# Tuning a minibinder against a HEAT repeat protein

The starting design is a 68-residue minibinder with three helices and a short strand, set against a HEAT repeat domain-containing protein from Myxococcota. Every structure and change in binding described here is computed, not measured.

Target sequence: MAEHLRYEPIDPLSWDEVEERVATGGPDLHKVPIAVSLYADDPARALELLLTLATHEDGTVRGNALLGFGHLARRFRALPRERVDPLLQAGLSDPHPHVRRQAHYGLADVDHFAPH

Starting binder: SAEEEFEEVAEAFKEFAEENDDFEDLTEDVASEIYRKYREKYGDEDDEDSVEEIIRFALSFFVEEDEQ

Predicted structure:
Amino acid sequence: MAEHLRYEPIDPLSWDEVEERVATGGPDLHKVPIAVSLYADDPARALELLLTLATHEDGTVRGNALLGFGHLARRFRALPRERVDPLLQAGLSDPHPHVRRQAHYGLADVDHFAPH
Amino acid sequence: SAEEEFEEVAEAFKEFAEENDDFEDLTEDVASEIYRKYREKYGDEDDEDSVEEIIRFALSFFVEEDEQ
């Protein structure tokens, strides 16, 4: 059956709020990679969190981490492609359709804003 | 102008929603809110952005639900 997408606005989170949600793994964890990639002020810390979440068991979390690489690429115009590219490539063939969609669009942003 | 740019973006959101029937929540009000967020974040960048870049930004705010 076709999946349905619901609009959820995502606001900035403090690093304390981020760490709490990562530690508890609640129903809103999929928002963390988006909030961090768009708004967080520490790009190295944001990148490390996305790298961790990109292999998370929940496909909505790992897919949003892959889209988040694109947001970091746009903000900072540079990423360590050797660390990011394997995760994006794996996401393109992920069994979860959300992961495949987010990987596709994340890769487009990474290629555009942080080319080799 | 900003008004003309939003009209182009709103039309692209409509076409995207028509081509992707799982985006039923992409209403005019939602599209306007997403466009405002986009301009607030990237508004001092020049007009080189494509509507495709704005759509990729919009994907941040949609979550998949269980099938019905």
């Amino acid at each position: 059956m076709a999946e349905h997408l619901r609009y959820e606005p995502i606001d900035p989170l403090s690093w304390d709020e981020v760490e709490e949600r990562v530690a508890t793994g609640g129903p809103d964890l999929h928002k963390v990679p988006i909030a961090v990639s768009l708004y967080a002020d520490d790009p190295a810390r944001a990148l490390e969190l996305l790298l961790t979440l990109a292999t998370h068991e929940d496909g909505t979390v790992r897919g949003n981490a892959l889209l988040g690489f694109g947001h970091l690429a746009r903000r900072f115009r540079a990423l360590p492609r050797e660390r990011v590219d394997p995760l994006l490539q794996a996401g393109l063939s992920d069994p979860h359709p959300h992961v495949r969609r987010q990987a596709h669009y994340g890769l487009a942003d990474v290629d555009h804003f942080a080319p080799h | 102008s900003a008004e003309e740019e939003f009209e182009e973006v709103a039309e692209a959101f409509k076409e995207f929603a028509e081509e992707n029937d799982d985006f039923e929540d992409l209403t005019e009000d939602v599209a306007s809110e997403i466009y405002r967020k986009y301009r607030e974040k990237y508004g001092d960048e020049d007009d080189e952005d494509s509507v495709e870049e704005i759509i990729r930004f919009a994907l941040s705010f949609f979550v998949e639900e269980d099938e019905q």

The binder's strand pairs with the target's N-terminal strand, and binder F61 nestles among target Y7, P9, I10 and L38. Helix 2 runs from target Y7 to R74 and R75, while helix 3 lies across target I34, H71, Y105 and D109. Each mutant is compared with the parent sequence, meaning the best design so far. Mutations always refer to the binder.

## 1. L59G+E67N

For binding to the target, L59G+E67N is predicted to be very harmful. In the parent, L59 on helix 3 rests against target Y105, and E67 in the tail sits near the similarly charged target E3. The mutant has no reliable modelled pose, so contacts cannot explain the drop or assign it to either mutation. The parent stays.

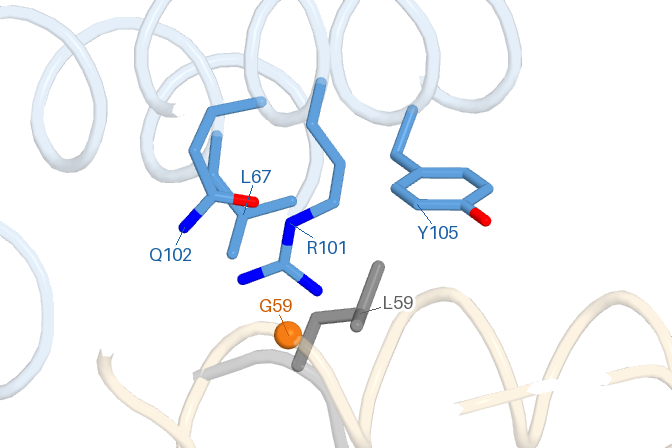
L59G beside target R101, Q102 and Y105, with the old side chain in gray, the new one in orange and target residues in blue. Each close-up shows one of several predicted models, with close polar atoms joined by dashes; some don't hold up in repeat predictions, and the text doesn't count them.

## 2. D21G+E33Q+Y42F

Incorporating D21G+E33Q+Y42F is expected to reduce affinity. On helix 2, the parent's E33 hydrogen-bonds to target Y7 and its Y42 leans on target R74, while its loop residue D21 has no consistent partner. The mutant cannot be placed on the target with confidence, leaving the cause open, and it is dropped.

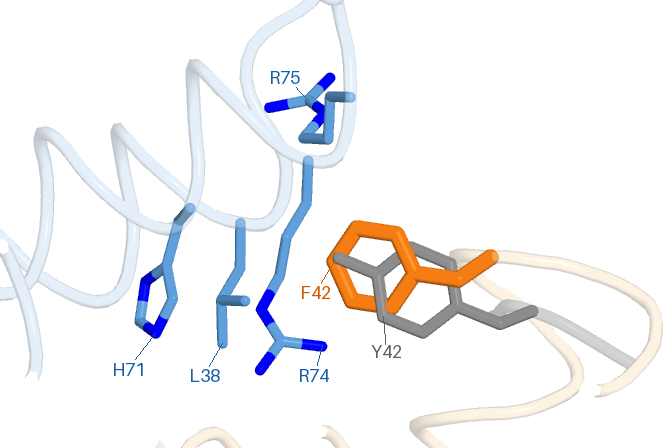
Y42F with target L38, H71, R74 and R75.

## 3. V30I+L59G

Relative to the parent sequence, V30I+L59G is predicted to bind better. On helix 2, I30 keeps valine's contact with target Y7. Binder G59 gives up leucine's packing on target Y105, and its backbone now hydrogen-bonds to target R101 and Q102. Binder I55 takes over against target Y105 and binder E53 gains a salt bridge to target R74, although the binder's D22 and D25 lose bonds.

Glycine may let helix 3 settle closer, but mutant 1 also carried it, so the accompanying mutation seems to matter. Both mutations are carried forward.

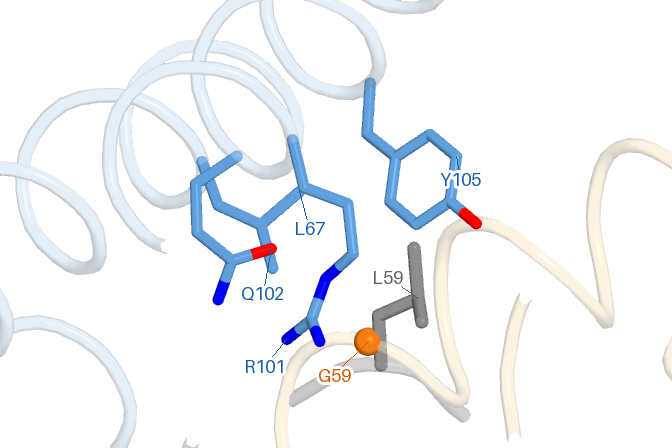
L59G with target L67, R101, Q102 and Y105.

## 4. D22V+K41I+E65V

Here D22V+K41I+E65V raises predicted binding. K41 on helix 2 held a positive charge near target R75, whereas I41 lies against target L38 and Y39, plausibly replacing repulsion with a hydrophobic fit. Binder V65 loses a salt bridge to target R6 but keeps its backbone bond to target H4 and packs there. Binder V22 only grazes target Y105, where aspartate made a hydrogen bond. The three share the credit and join the parent sequence.

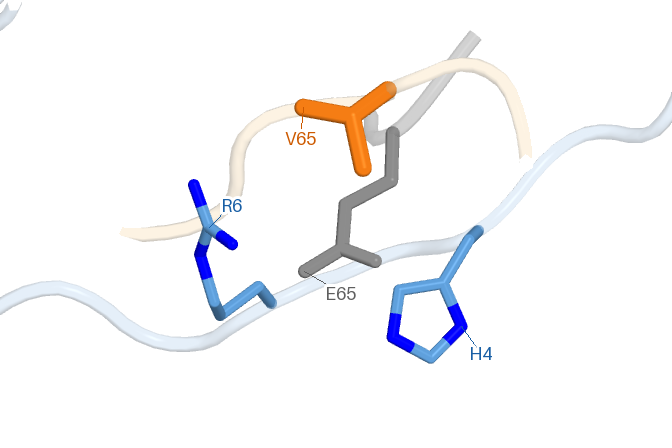
E65V with target H4 and R6.

## 5. E53L+R56K

For E53L+R56K, predicted target affinity is far lower than the parent's. On helix 3, L53 cannot make glutamate's salt bridge to target R74. Binder K56 still pairs with target D109 and touches target Y105, but lacks arginine's packing on target A108 and D109. Arginine's broad, flat tip may cover this patch better, though neither mutation is tested alone. Both are discarded.

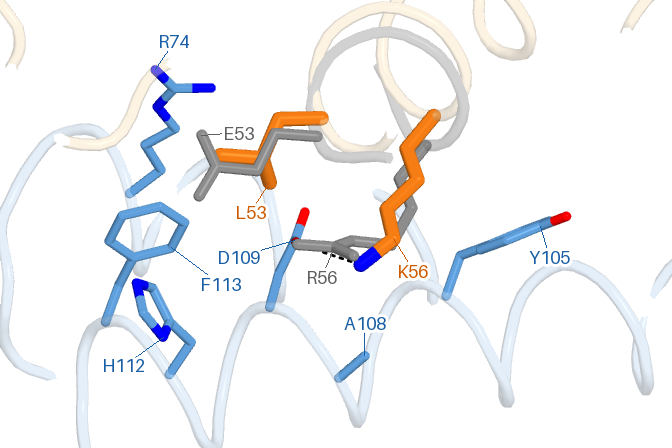
R56K and E53L with target R74, Y105, A108, D109 and F113.

## 6. E53S+V65I

For binding to the target, E53S+V65I is predicted to be inconsequential. Binder S53 loses the salt bridge to target R74, and binder I65 lets go of target H4. New contacts from binder E48 to target H112 and F113 may compensate. The bridge evidently can be spared, so its loss alone is unlikely to explain mutant 5. The parent is unchanged.

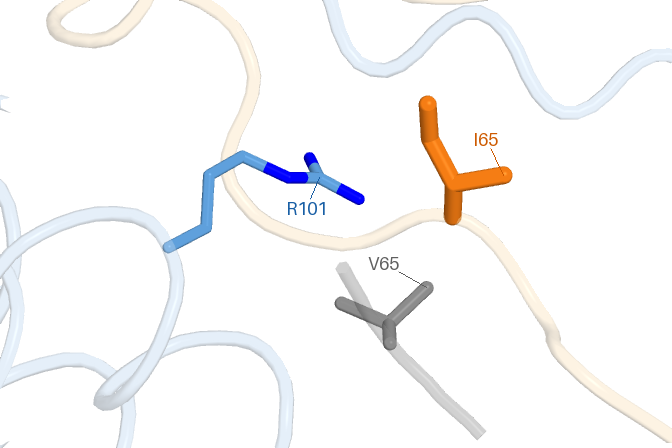
V65I with target R101, the old binder laid onto the new pose.

## 7. I55Y+E64N

Incorporating I55Y+E64N is expected to weaken binding. Y55 on helix 3 packs against and hydrogen-bonds to target Y105, which isoleucine only brushed. In the binder's strand, N64 swaps repulsion from target E3 for a hydrogen bond, but loses contact with target P97 and a backbone bond to target H98. These mixed changes do not clearly explain the decline, and neither mutation is kept.

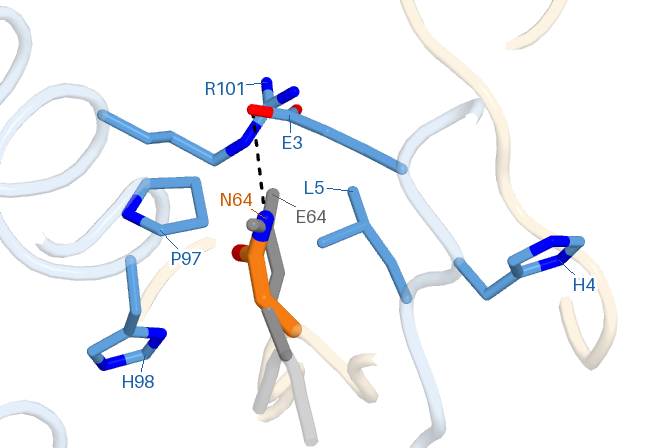
E64N with target E3, L5, P97 and H98.

## 8. F57Y+F62Y

Relative to the parent sequence, F57Y+F62Y is predicted to bind far worse. Y57 on helix 3 still meets target L38, and Y62 in the binder's strand still covers target L5 and Y7, adding R6. The contacts reveal little, but one possibility is that an added hydroxyl is buried without a partner to replace water. Both phenylalanines stay.

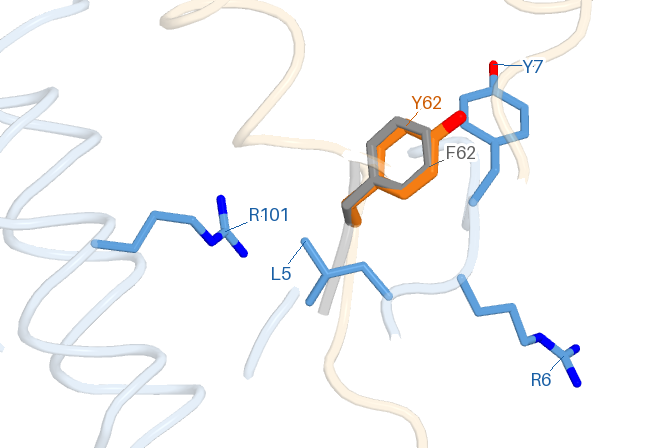
F62Y with target L5, R6, Y7 and R101.

## 9. E53R+I55D+G59A

Here E53R+I55D+G59A sharply lowers computed binding. Binder R53 trades the salt bridge with target R74 for contacts with target H112 and F113. Binder D55 and A59 both lie against target Y105, and glycine's backbone bonds to target R101 and Q102 disappear. The charge reversal, an acid against an aromatic ring or the extra methyl could each be responsible. None is retained.

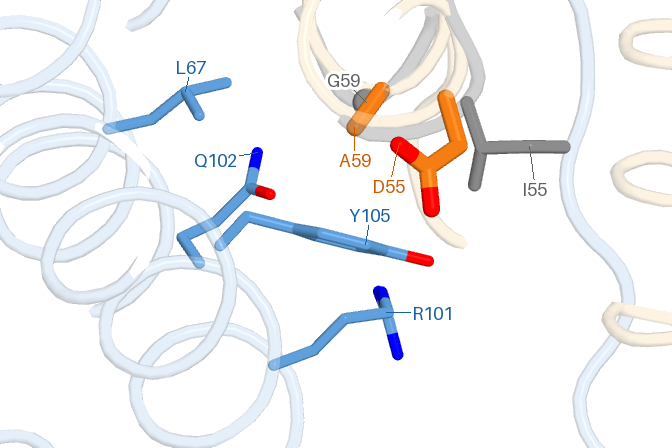
G59A and I55D with target R101, Q102 and Y105.

## 10. F23M+Y38A+G59Y

For F23M+Y38A+G59Y, modelled affinity is lower than the parent's. A38 on helix 2 forfeits tyrosine's packing and hydrogen bond with target R74. Binder Y59 spreads over target R101 and Y105, keeping the backbone bond to Q102, while binder position 23 remains marginal. Uncovering target R74 or crowding helix 3 may be the cost. The parent stands.

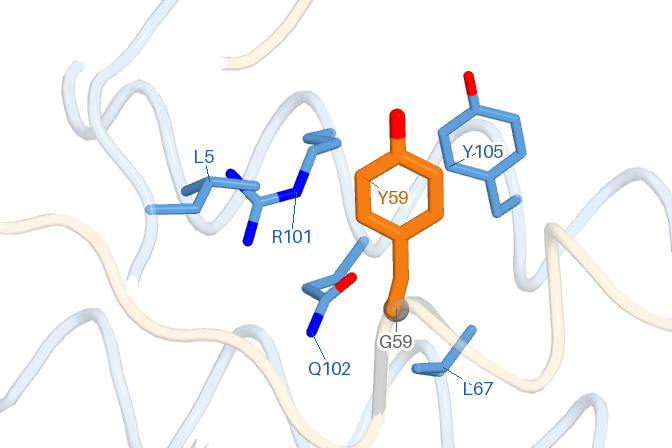
G59Y with target R101, Q102 and Y105.

## 11. A10L+E64P

For binding to the target, A10L+E64P is predicted to be beneficial. Binder P64 sits against target T60 and H98, and removes a negative charge near target E3. L10 on helix 1 has no lasting target contact, yet F16 on that helix now reaches target L5 and Y105, and binder N20 also meets target L5.

Proline may stiffen the strand's end, and leucine may adjust how helix 1 sits. Binder G59 and F62 lose their backbone bonds to target R101, suggesting those are dispensable. Both mutations enter the parent sequence.

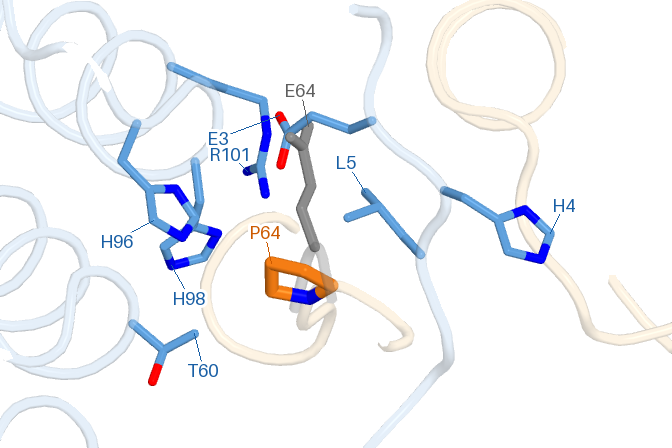
E64P with target E3, L5, T60 and H98.

## 12. E24Q+E45Q

Incorporating E24Q+E45Q is expected to leave affinity about the same. In the binder's loops, Q24 preserves a hydrogen bond to the backbone of target Y7, while binder Q45 gives up salt bridges to target R74 and R77. Such bridges may be worth little where water competes for the charges. The parent is retained.

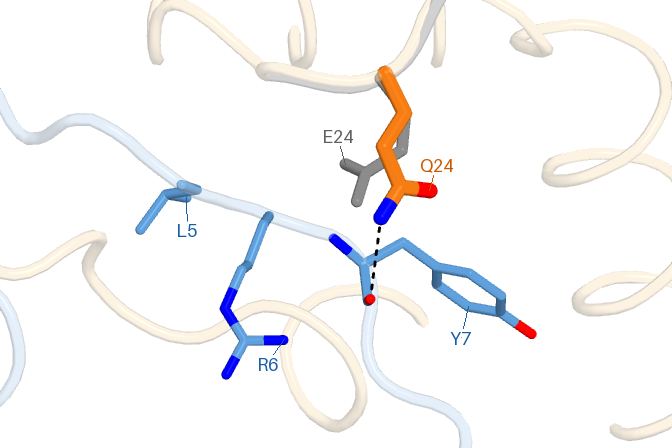
E24Q with target L5, R6 and Y7.

## 13. E33Q+E53D

Relative to the parent sequence, E33Q+E53D is predicted to bind similarly. Binder Q33 still hydrogen-bonds to target Y7, a job that needs no charge. The binder's shorter D53 loses target R74, H112 and F113 and sits near the acidic target D109. The contacts do not explain why this costs so little. Neither mutation is adopted.

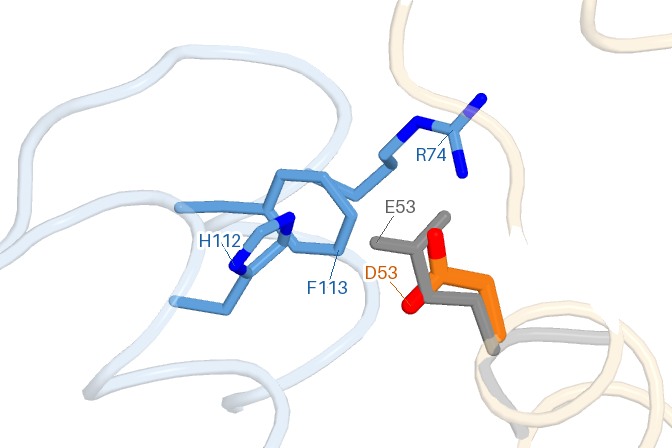
E53D with target R74, H112 and F113.

## 14. D21G+D47E+E67N

Here D21G+D47E+E67N keeps predicted binding steady. Binder G21 loses aspartate's contacts with target H4 but retains the backbone pairing with target L5, which requires no side chain. Binder loop positions 47 and 67 have little or no target contact before or after, which may explain their tolerance. The parent carries on.

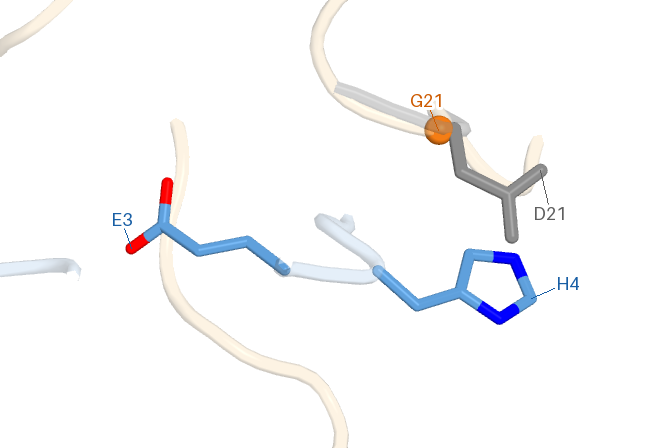
D21G with target E3 and H4.

## 15. I41Y+S60W+P64R

For I41Y+S60W+P64R, computed affinity is much lower than the parent's, and no trustworthy pose emerges. The parent's small S60 on helix 3 fits against target I34 and hydrogen-bonds to target H71, so tryptophan may simply be too large. The other mutations could also disturb packing, at target L38 and Y39 for I41Y and at target T60 and H98 for P64R. All three are rejected.

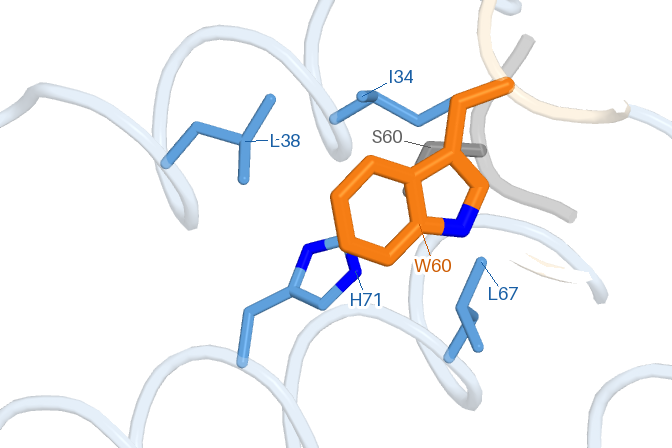
S60W with target I34, L38, L67 and H71.

## 16. Y42F+E45Q

For binding to the target, Y42F+E45Q is predicted to make little difference. Binder F42 lies against target R74 and R75 just as tyrosine did, suggesting that the ring is enough. Binder Q45 again sheds the salt bridges to target R74 and R77 without evident penalty. The parent remains.

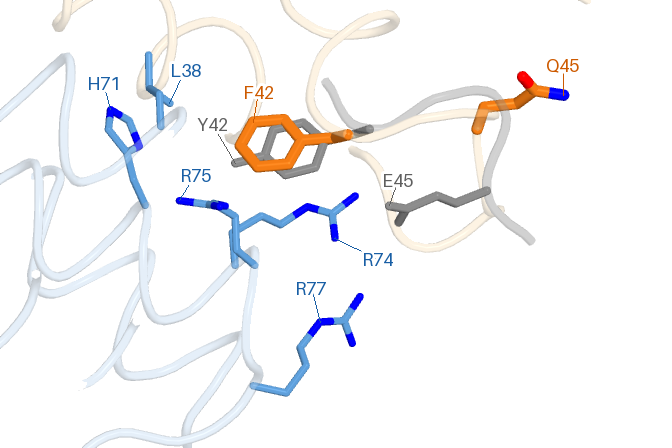
Y42F and E45Q with target R74, R75 and R77.

## 17. Y38F+E45Q+E67N

Incorporating Y38F+E45Q+E67N is not expected to alter affinity appreciably. Binder F38 loses its hydrogen bond to target R74 but still packs there, and binder Q45 replaces its salt bridges with a hydrogen bond to that arginine. Binder N67 stays peripheral. Set beside Y38A in mutant 10, this hints that the ring matters more than the hydroxyl. Nothing is carried forward.

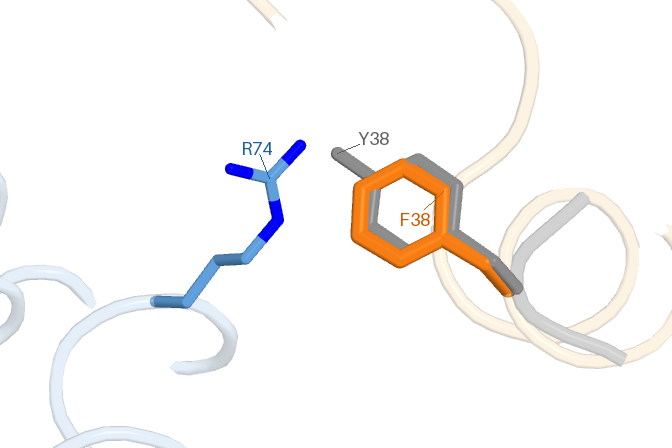
Y38F with target R74.

## 18. E33Q+D47E

Relative to the parent sequence, E33Q+D47E is predicted to bind about equally well. Binder Q33 keeps the hydrogen bond to target Y7 while losing its packing there. The binder's longer E47 reaches target R77 to form a salt bridge, another loop charge pair that seems to add little. The parent is kept.

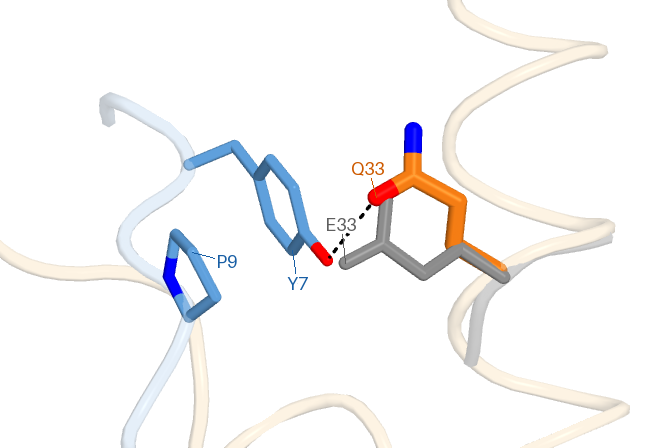
E33Q with target Y7 and P9.

## The best design and what this target wants

The best design is mutant 11, which carries A10L+D22V+V30I+K41I+L59G+E64P+E65V. It is predicted to bind far better than the start, with a confidently modelled interface.

Final binder: SAEEEFEEVLEAFKEFAEENDVFEDLTEDIASEIYRKYREIYGDEDDEDSVEEIIRFAGSFFVPVDEQ

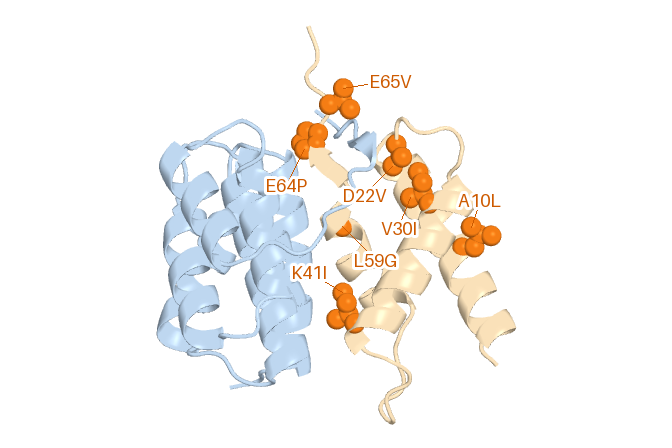
The whole final complex, with the target in pale blue, the binder in pale orange and side chains that differ from the start as orange spheres.

The predictions favor backbone pairing along target H4 to E8, supported by hydrophobic packing. Binder F61, V63 and V65 supply backbone bonds, as do N20, D21 and F23. Binder I30, I34, F61 and F62 surround target Y7, while binder I41, F57 and F61 cover target L38. Since mutations always came in groups, preferences at single positions are inferences.

On the binder, those preferences are a branched hydrophobic residue at 41, glycine at 59 alongside isoleucine at 30, a small polar residue at 60 and proline at 64. Arginine at 56 appears to suit target Y105, A108 and D109, and aromatic rings at binder positions 38 and 42 suit target R74. Charge at binder positions 33, 45 and 67 seems optional.

The predictions argue against adding hydroxyls to binder F57 and F62 together, and against the combinations that enlarge its residues 59 or 60, shorten R56 or strip the ring from Y38. Overall, they favor preserving close packing and backbone pairing over adding salt bridges in the loops.